# Designing a minibinder for a bacterial HPt domain-containing protein

The target is a bacterial HPt domain-containing protein: MSEGNELIDMEEILEIMDNDLELINECFQDFMNEYPQMLKNIQNAILSGDAKGLDSHAHKLKGSLRYLAASKTADIASKLEYKGKTGELEGTESILETLSESCEKLKVFMNAYKS

The starting minibinder: MSEFELLNEEDYRRIIEFIKEHLDYDDNVMMRRIVQRLIERAEKAMEKGKSPEKIRRYFRKIVRVLMRSEEFRELFLEFLREAEEEAE

Here is the predicted structure of the unmutated complex.
């Protein structure tokens, strides 16, 4: 069983996407292909002290997660987005680790959902 | 209290045109994919003469997705605000 099942509101995603399983699978594939680079961009922004970049990259990942009805994971990305907006980068590596773990759980769920 | 219950087909087409014209405001590919697919379904339903209720359902879904885009939401709210001023 996928550990990500608790992280995605499948009733909500089916409602948003009008029970279009092909569209859901396309969006799942988009996310699985894109999130590793998004996390890398966030990590690079943190390491370089680039608060504006942290804001921008975390915002993009948050948006994708919200379209997938993954609100808890999106909230984690939102914390990084806020840190970027305020320039307060302390503690961001721990938040990024939590976000990365949550995204991996989503990937496991999405792969199991397709099969 | 339905926000869109009084809209006719011409209103839907005008709003869809607004959305299509500004869809690149948010560069999130996933949002654009979802909205484009829902618009296609709404347009097909209108072409086939489906019930107003079914067309309204697609439109509500499109709006719900767009309101999750912070970039597009602000643009869309301004569009709605201008329409409200015209009603005064």
């Amino acid at each position: 069983m996928s550990e990500g099942n608790e992280l995605i509101d499948m009733e909500e995603i089916l409602e948003i996407m009008d029970n279009d399983l092909e569209l859901i699978n396309e969006c799942f594939q988009d996310f699985m292909n894109e999130y590793p680079q998004m996390l890398k961009n966030i990590q690079n922004a943190i390491l370089s002290g680039d608060a504006k970049g942290l804001d921008s990259h975390a915002h993009k990942l948050k948006g994708s997660l919200r379209y997938l009805a993954a609100s808890k994971t999106a909230d984690i990305a939102s914390k990084l987005e806020y840190k970027g907006k305020t320039g307060e980068l302390e503690g961001t590596e721990s938040i990024l680790e939590t976000l990365s773990e949550s995204c991996e759980k989503l990937k496991v769920f999405m792969n199991a959902y397709k099969s | 209290m339905s926000e869109f219950e009084l809209l006719n087909e011409e209103d839907y087409r005008r709003i869809i045109e607004f959305i299509k014209e500004h869809l690149d405001y948010d560069d999130n590919v996933m949002m654009r994919r979802i909205v484009q697919r829902l618009i296609e379904r709404a347009e097909k339903a209108m072409e086939k003469g489906k019930s107003p209720e079914k067309i309204r359902r697609y439109f509500r879904k499109i709006v719900r997705v767009l309101m999750r885009s912070e970039e597009f939401r602000e643009l869309f709210l301004e569009f709605l605000r201008e329409a409200e001023e015209e009603a005064e």

Every structure and binding outcome here is a computational prediction, not a measurement.

## p.Met30Lys/p.Arg33Val

Binder Met30 nestles among target Cys27, Phe31, Ser64, Tyr67 and Leu68, while binder Arg33 touches target Leu23 and forms salt bridges with Glu26 and Asp30. Can lysine and valine replace them?

Predicted binding is greatly reduced, with no reliable placement on the target. Burying a charge and removing salt bridges could both contribute. The starting design remains the template, the best so far and the basis for the next trial.

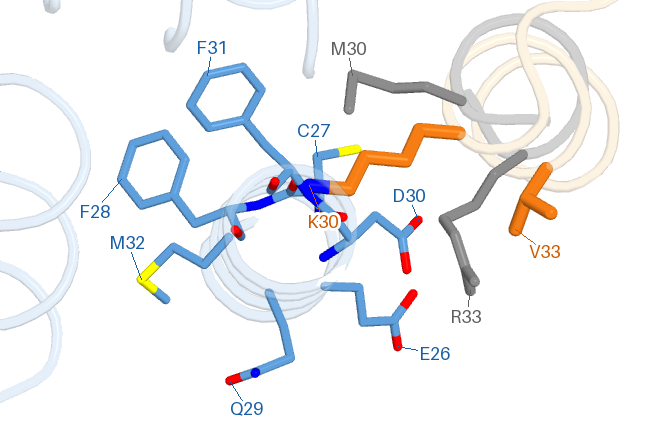
p.Met30Lys/p.Arg33Val overlaid on the template's pose, with old side chains gray, new ones orange, and target residues, including Glu26, Cys27, Asp30 and Phe31, blue. The close-ups each come from a single predicted structure, whose polar contacts are dashed; the text follows the consensus of the predictions, so the two can differ.

## p.Asn28His

In a binder loop, Asn28 hydrogen-bonds to target Ser64 and touches Tyr67. What does histidine do here?

It brings a predicted loss. The ring rests against target His59 instead, and giving up the original contacts may be the cost.

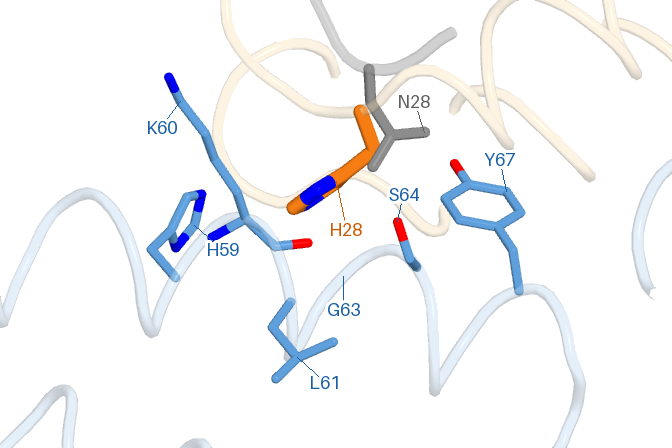
p.Asn28His beside target His59, Ser64 and Tyr67.

## p.Ile34Ser

Ile34, on binder helix 2, meets target Met17, Leu23 and Cys27. Would serine suit this patch?

The substitution is expected to hurt. The binder shifts, and serine touches target Leu23 and hydrogen-bonds to Tyr67, probably a poor exchange for isoleucine's hydrophobic coverage.

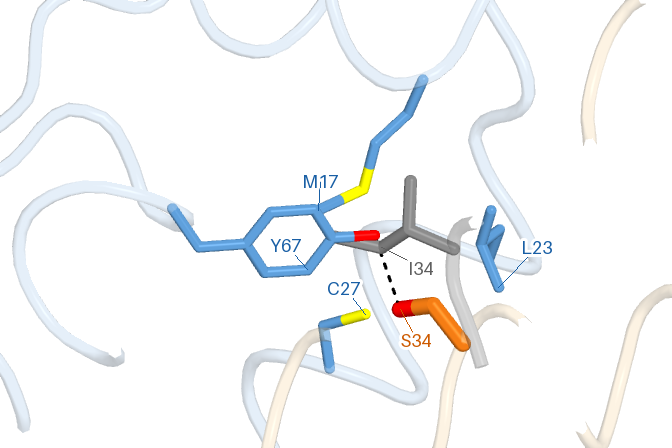
p.Ile34Ser among target Met17, Leu23, Cys27 and Tyr67.

## p.Met31Arg/p.Arg68Met

Binder Met31 and Arg68 both touch target Tyr67. The arginine also contacts target Ile16, pairs with Glu12 and hydrogen-bonds to the Arg66 backbone. What if they trade side chains?

The result is a predicted gain, and both substitutions enter the template. Binder Arg31 adds a hydrogen bond to target Tyr67, while binder Met68 lies against target Arg66 and Tyr67. Binder Ile34 and Val65 also gain contacts with that tyrosine, though binder Asn28 loosens its hold. Enclosing the ring more fully may explain the gain, but neither substitution can be credited alone.

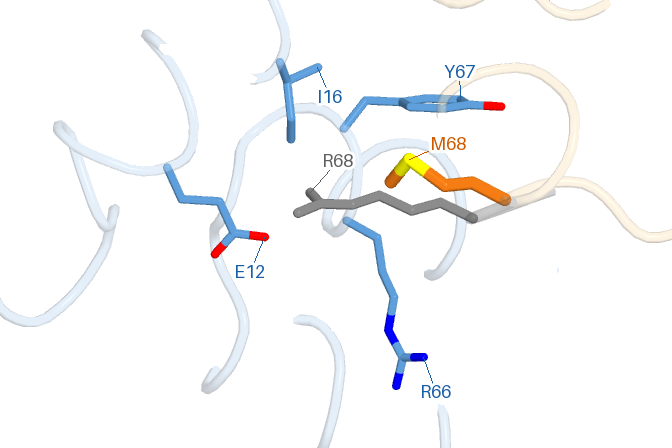
p.Arg68Met with target Glu12, Ile16, Arg66 and Tyr67.

## p.Val29Ala

Binder Val29 only grazes target Asp30 and Glu34. Does trimming it matter?

Predicted binding is essentially unchanged, so valine stays. Alanine still brushes target Glu34, suggesting there is little contact to lose.

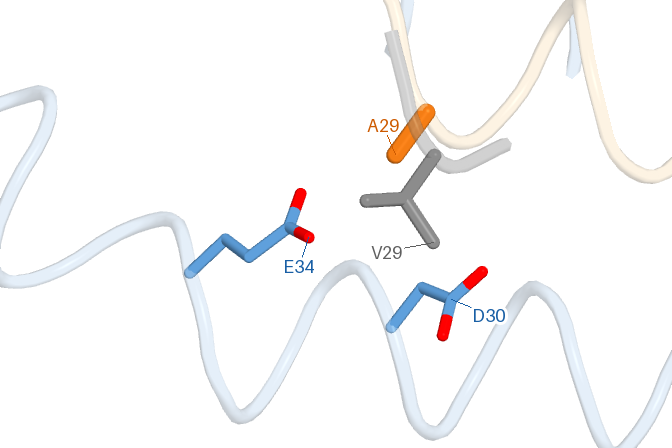
p.Val29Ala near target Asp30 and Glu34.

## p.Asp27Glu

Asp27, in the binder loop, scarcely reaches target Lys60. What would a longer acid do?

It is expected to make little difference and is not kept. Glutamate forms a salt bridge with that lysine, perhaps too exposed to water to add much.

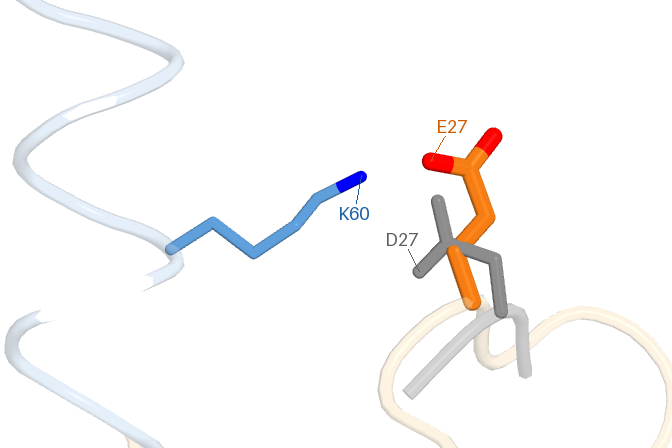
p.Asp27Glu beside target Lys60.

## p.Asn28Gln/p.Arg37Glu

Binder Asn28 now only skims target Ser64 and Tyr67, while binder Arg37 touches target Leu23 and pairs with Asp20 and Glu26. How do glutamine and glutamate fare?

The predicted loss is large, and no convincing complex emerges. Placing an acid opposite two target acids is the likelier cause, though the trial does not separate the substitutions.

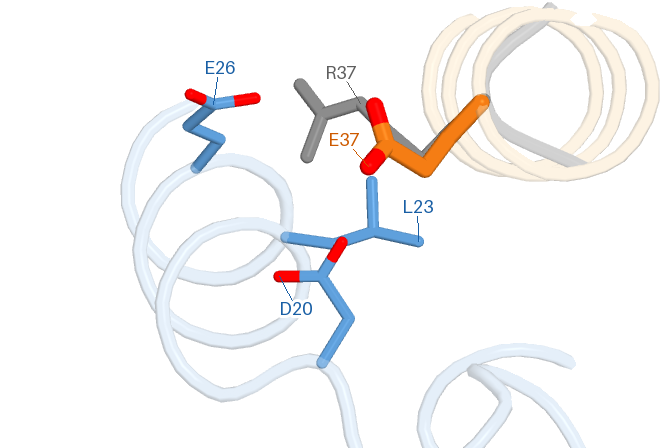
p.Arg37Glu overlaid on the template's pose near target Asp20, Leu23 and Glu26.

## p.Met30Tyr/p.Arg31Ile/p.Arg33Tyr/p.Glu70Gln

Binder Met30 fills the pocket around target Phe31, and binder Glu70 touches target His59. The binder's two arginines engage target Tyr67, Glu26 and Asp30. Can all four change together?

Predicted binding falls sharply, leaving the binder's position uncertain. Crowding of the pocket and lost salt bridges are both plausible causes.

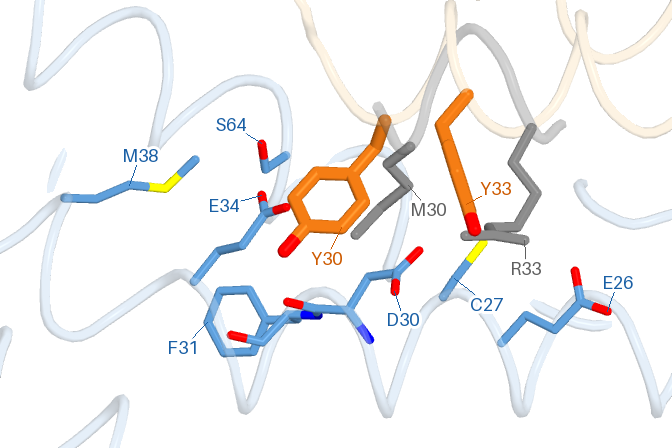
p.Met30Tyr/p.Arg33Tyr with target Glu26, Cys27, Asp30 and Phe31.

## p.Lys61His

On binder helix 3, Lys61 pairs with target Glu15 and Asp18 and hydrogen-bonds to the Glu15 backbone. Can histidine stand in?

Predicted binding holds steady, and the template keeps lysine. Histidine bonds to the backbones of target Glu15 and Ile16 and leans on Ile16 and Asp18, which may offset the missing salt bridges.

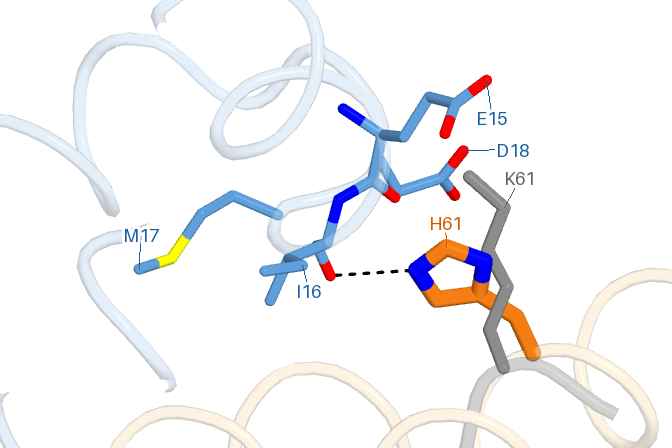
p.Lys61His beside target Glu15, Ile16 and Asp18.

## p.Asp27Gln/p.Met30Val/p.Arg33Ile/p.Glu70Thr

Binder Met30 occupies the pocket, and binder Arg33 pairs with target Glu26 and Asp30. Farther out, binder Asp27 and Glu70 lie by target Lys60 and His59. What happens with uncharged replacements?

Together they are expected to hurt. Glutamine hydrogen-bonds to target Lys60, but threonine hardly reaches His59 and valine retains only Cys27. Isoleucine touches the target acids without pairing charges. An underfilled pocket and missing salt bridges may share the blame.

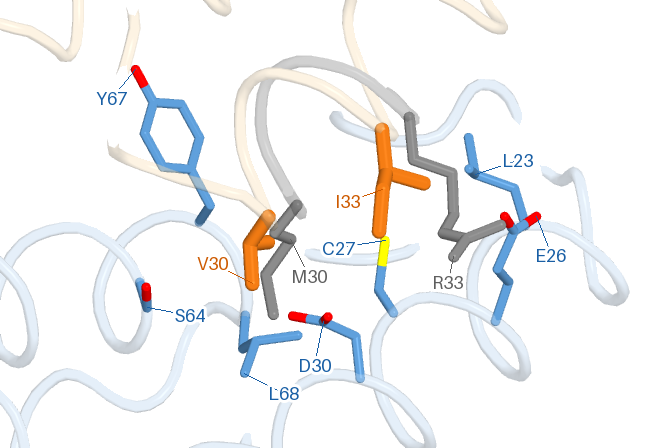
p.Met30Val/p.Arg33Ile with target Glu26, Cys27, Asp30 and Leu68.

## p.Glu70Asp

Glu70, on binder helix 4, rests against target His59. Does shortening it matter?

Predicted binding is about the same, so glutamate stays. Aspartate sits near the like-charged target Glu81 but preserves the His59 contact, which may be why little changes.

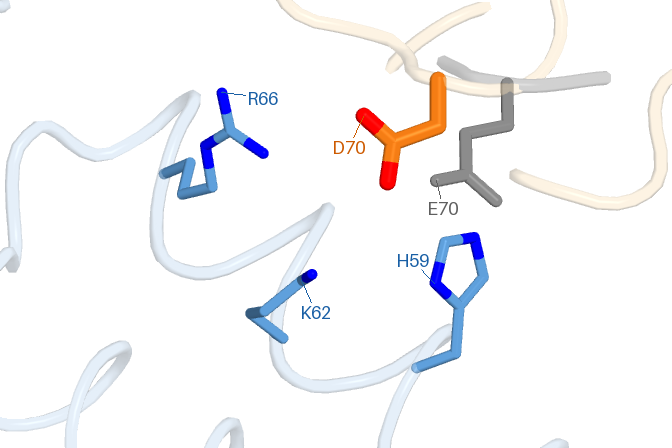
p.Glu70Asp near target His59, Lys62 and Arg66.

## p.Met30Ile

Binder Met30 still contacts target Cys27, Phe31, Ser64, Tyr67 and Leu68. How does a branched side chain of similar size compare?

Predicted binding is improved, and isoleucine joins the template. It fits against target Cys27, Asp30, Phe31 and Leu68, while binder Asn28 regains its hydrogen bond to target Ser64. The stiffer side chain probably seats helix 2 better while keeping the pocket filled.

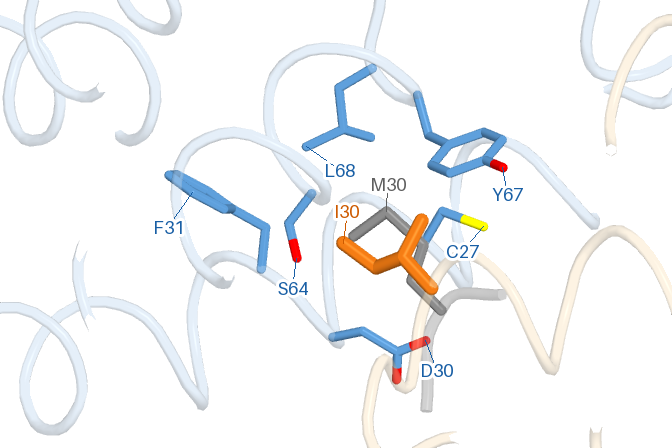
p.Met30Ile among target Cys27, Asp30, Phe31 and Leu68.

## p.Arg41Pro

Binder Arg41 forms salt bridges with target Asp18 and Asp20. What does proline do in its place?

It causes a large predicted loss, with no dependable binding arrangement. Proline cannot pair with the acids and probably distorts helix 2 as well.

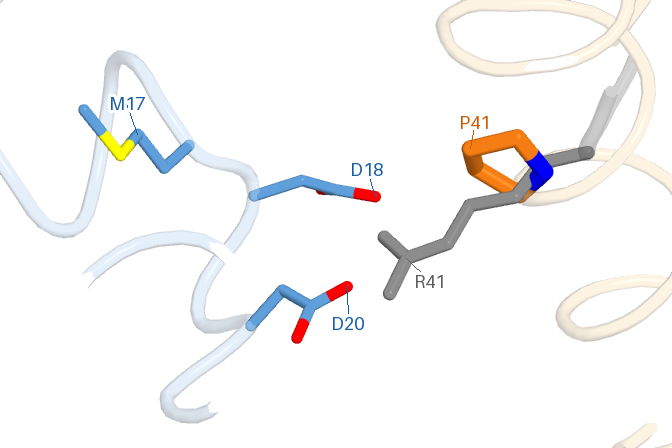
p.Arg41Pro overlaid on the template's pose near target Met17, Asp18 and Asp20.

## p.Lys61Glu/p.Glu70Ala

Binder Lys61 bonds to target Glu15 and touches Asp18, while binder Glu70 now sits near target Glu81. What follows from reversing one charge and removing the other?

The pair is predicted to be roughly neutral and is not carried forward. The new glutamate lies near target Asp18, and alanine makes no lasting contact. One repulsion may replace another, or neither charge may matter much.

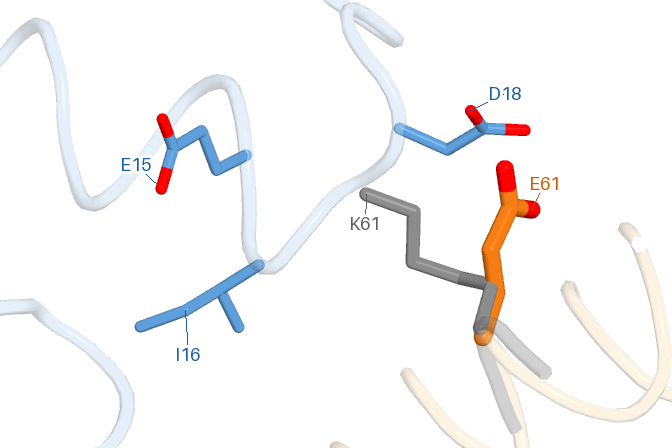
p.Lys61Glu with target Glu15, Ile16 and Asp18.

## p.Asn28His on the updated template

Binder Asn28 again hydrogen-bonds to target Ser64. How does histidine fare among its new neighbours?

This time predicted binding is about unchanged, and asparagine stays. Histidine bonds to target Ser64 and the backbones of Lys60 and Ser64, and touches Tyr67. Holding on to the serine may be why the earlier loss does not recur.

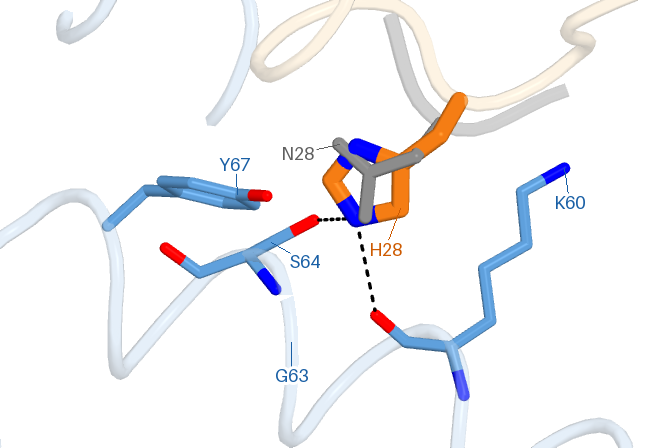
p.Asn28His beside target Lys60, Ser64 and Tyr67.

## p.Asp27Tyr/p.Ile30Leu/p.Ile34Leu/p.Arg41Tyr

Binder Asp27 pairs with target Lys60, and binder Arg41 with target Asp18 and Asp20. The binder's two isoleucines cover target Met17, Tyr67 and the Phe31 pocket. Can tyrosines and leucines do these jobs?

They are expected to hurt badly, and the complex cannot be modelled with confidence. Lost salt bridges, altered packing or both could be responsible.

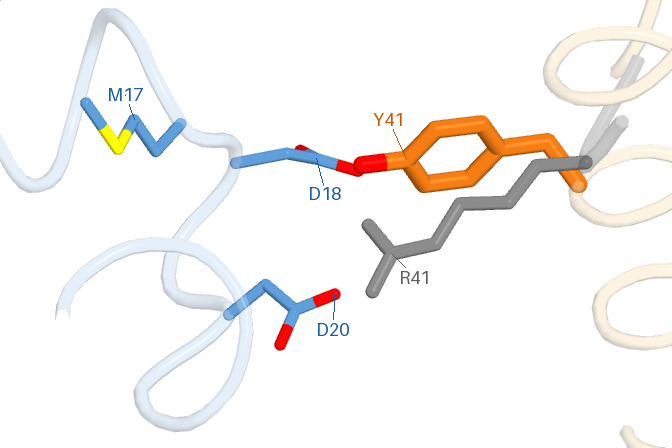
p.Arg41Tyr overlaid on the template's pose near target Met17, Asp18 and Asp20.

## p.Asn28His/p.Arg41Lys/p.Lys61His/p.Glu84Gly

Binder Asn28 bonds to target Ser64, binder Arg41 to target Asp18 and Asp20, and binder Lys61 to target Glu15. Binder Glu84 has no consistent partner on the target. What does changing all four do?

It yields a predicted gain, and all four are kept. Binder His28 bonds to target Ser64 and the Lys60 and Ser64 backbones, while binder His61 bonds to the target's Glu15 and Ile16 backbones. Lysine preserves both salt bridges, and glycine stays out of the interface. The added backbone bonds may contribute, but neither histidine is expected to help alone, so the contacts do not settle the cause.

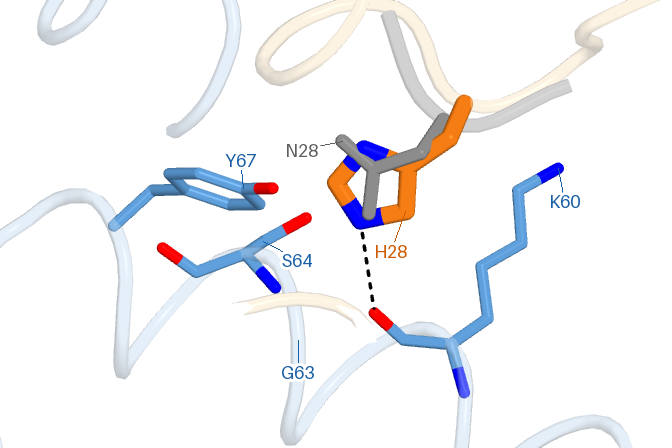
p.Asn28His with target Lys60, Gly63, Ser64 and Tyr67.

## The final design

The best design overall: MSEFELLNEEDYRRIIEFIKEHLDYDDHVIRRRIVQRLIEKAEKAMEKGKSPEKIRRYFRHIVRVLMMSEEFRELFLEFLREAGEEAE

It carries p.Asn28His/p.Met30Ile/p.Met31Arg/p.Arg41Lys/p.Lys61His/p.Arg68Met/p.Glu84Gly, with a confidently modelled interface and a large predicted gain over the start.

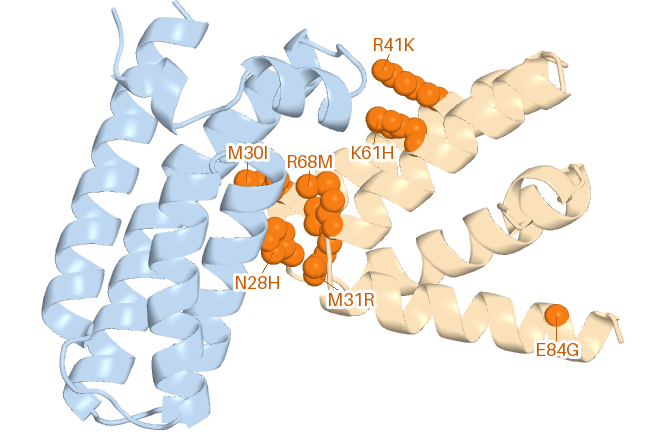
The final complex, with the target pale blue, the binder pale orange and side chains that differ from the start as orange spheres.

## What this target wants

The predictions favor a hydrophobic centre on binder helix 2, with Ile30 in the pocket formed by target Cys27, Phe31 and Leu68, and binder Ile34 beside target Met17. They also favor surrounding target Tyr67, here with binder Arg31, Ile34, Val65 and Met68.

Alongside, they favor positive side chains at binder positions 33, 37 and 41, facing target Asp18, Asp20, Glu26 and Asp30, although most of that evidence comes from combined substitutions. Binder position 28 appears to need a side chain that hydrogen-bonds to target Ser64, while binder positions 27, 29, 61 and 70 tolerate the single substitutions tried.

The predictions argue against serine at binder position 34 and proline at 41. Less directly, they warn against a charged, aromatic or undersized residue at 30, and against removing or reversing the positive charges along the contact face of helix 2.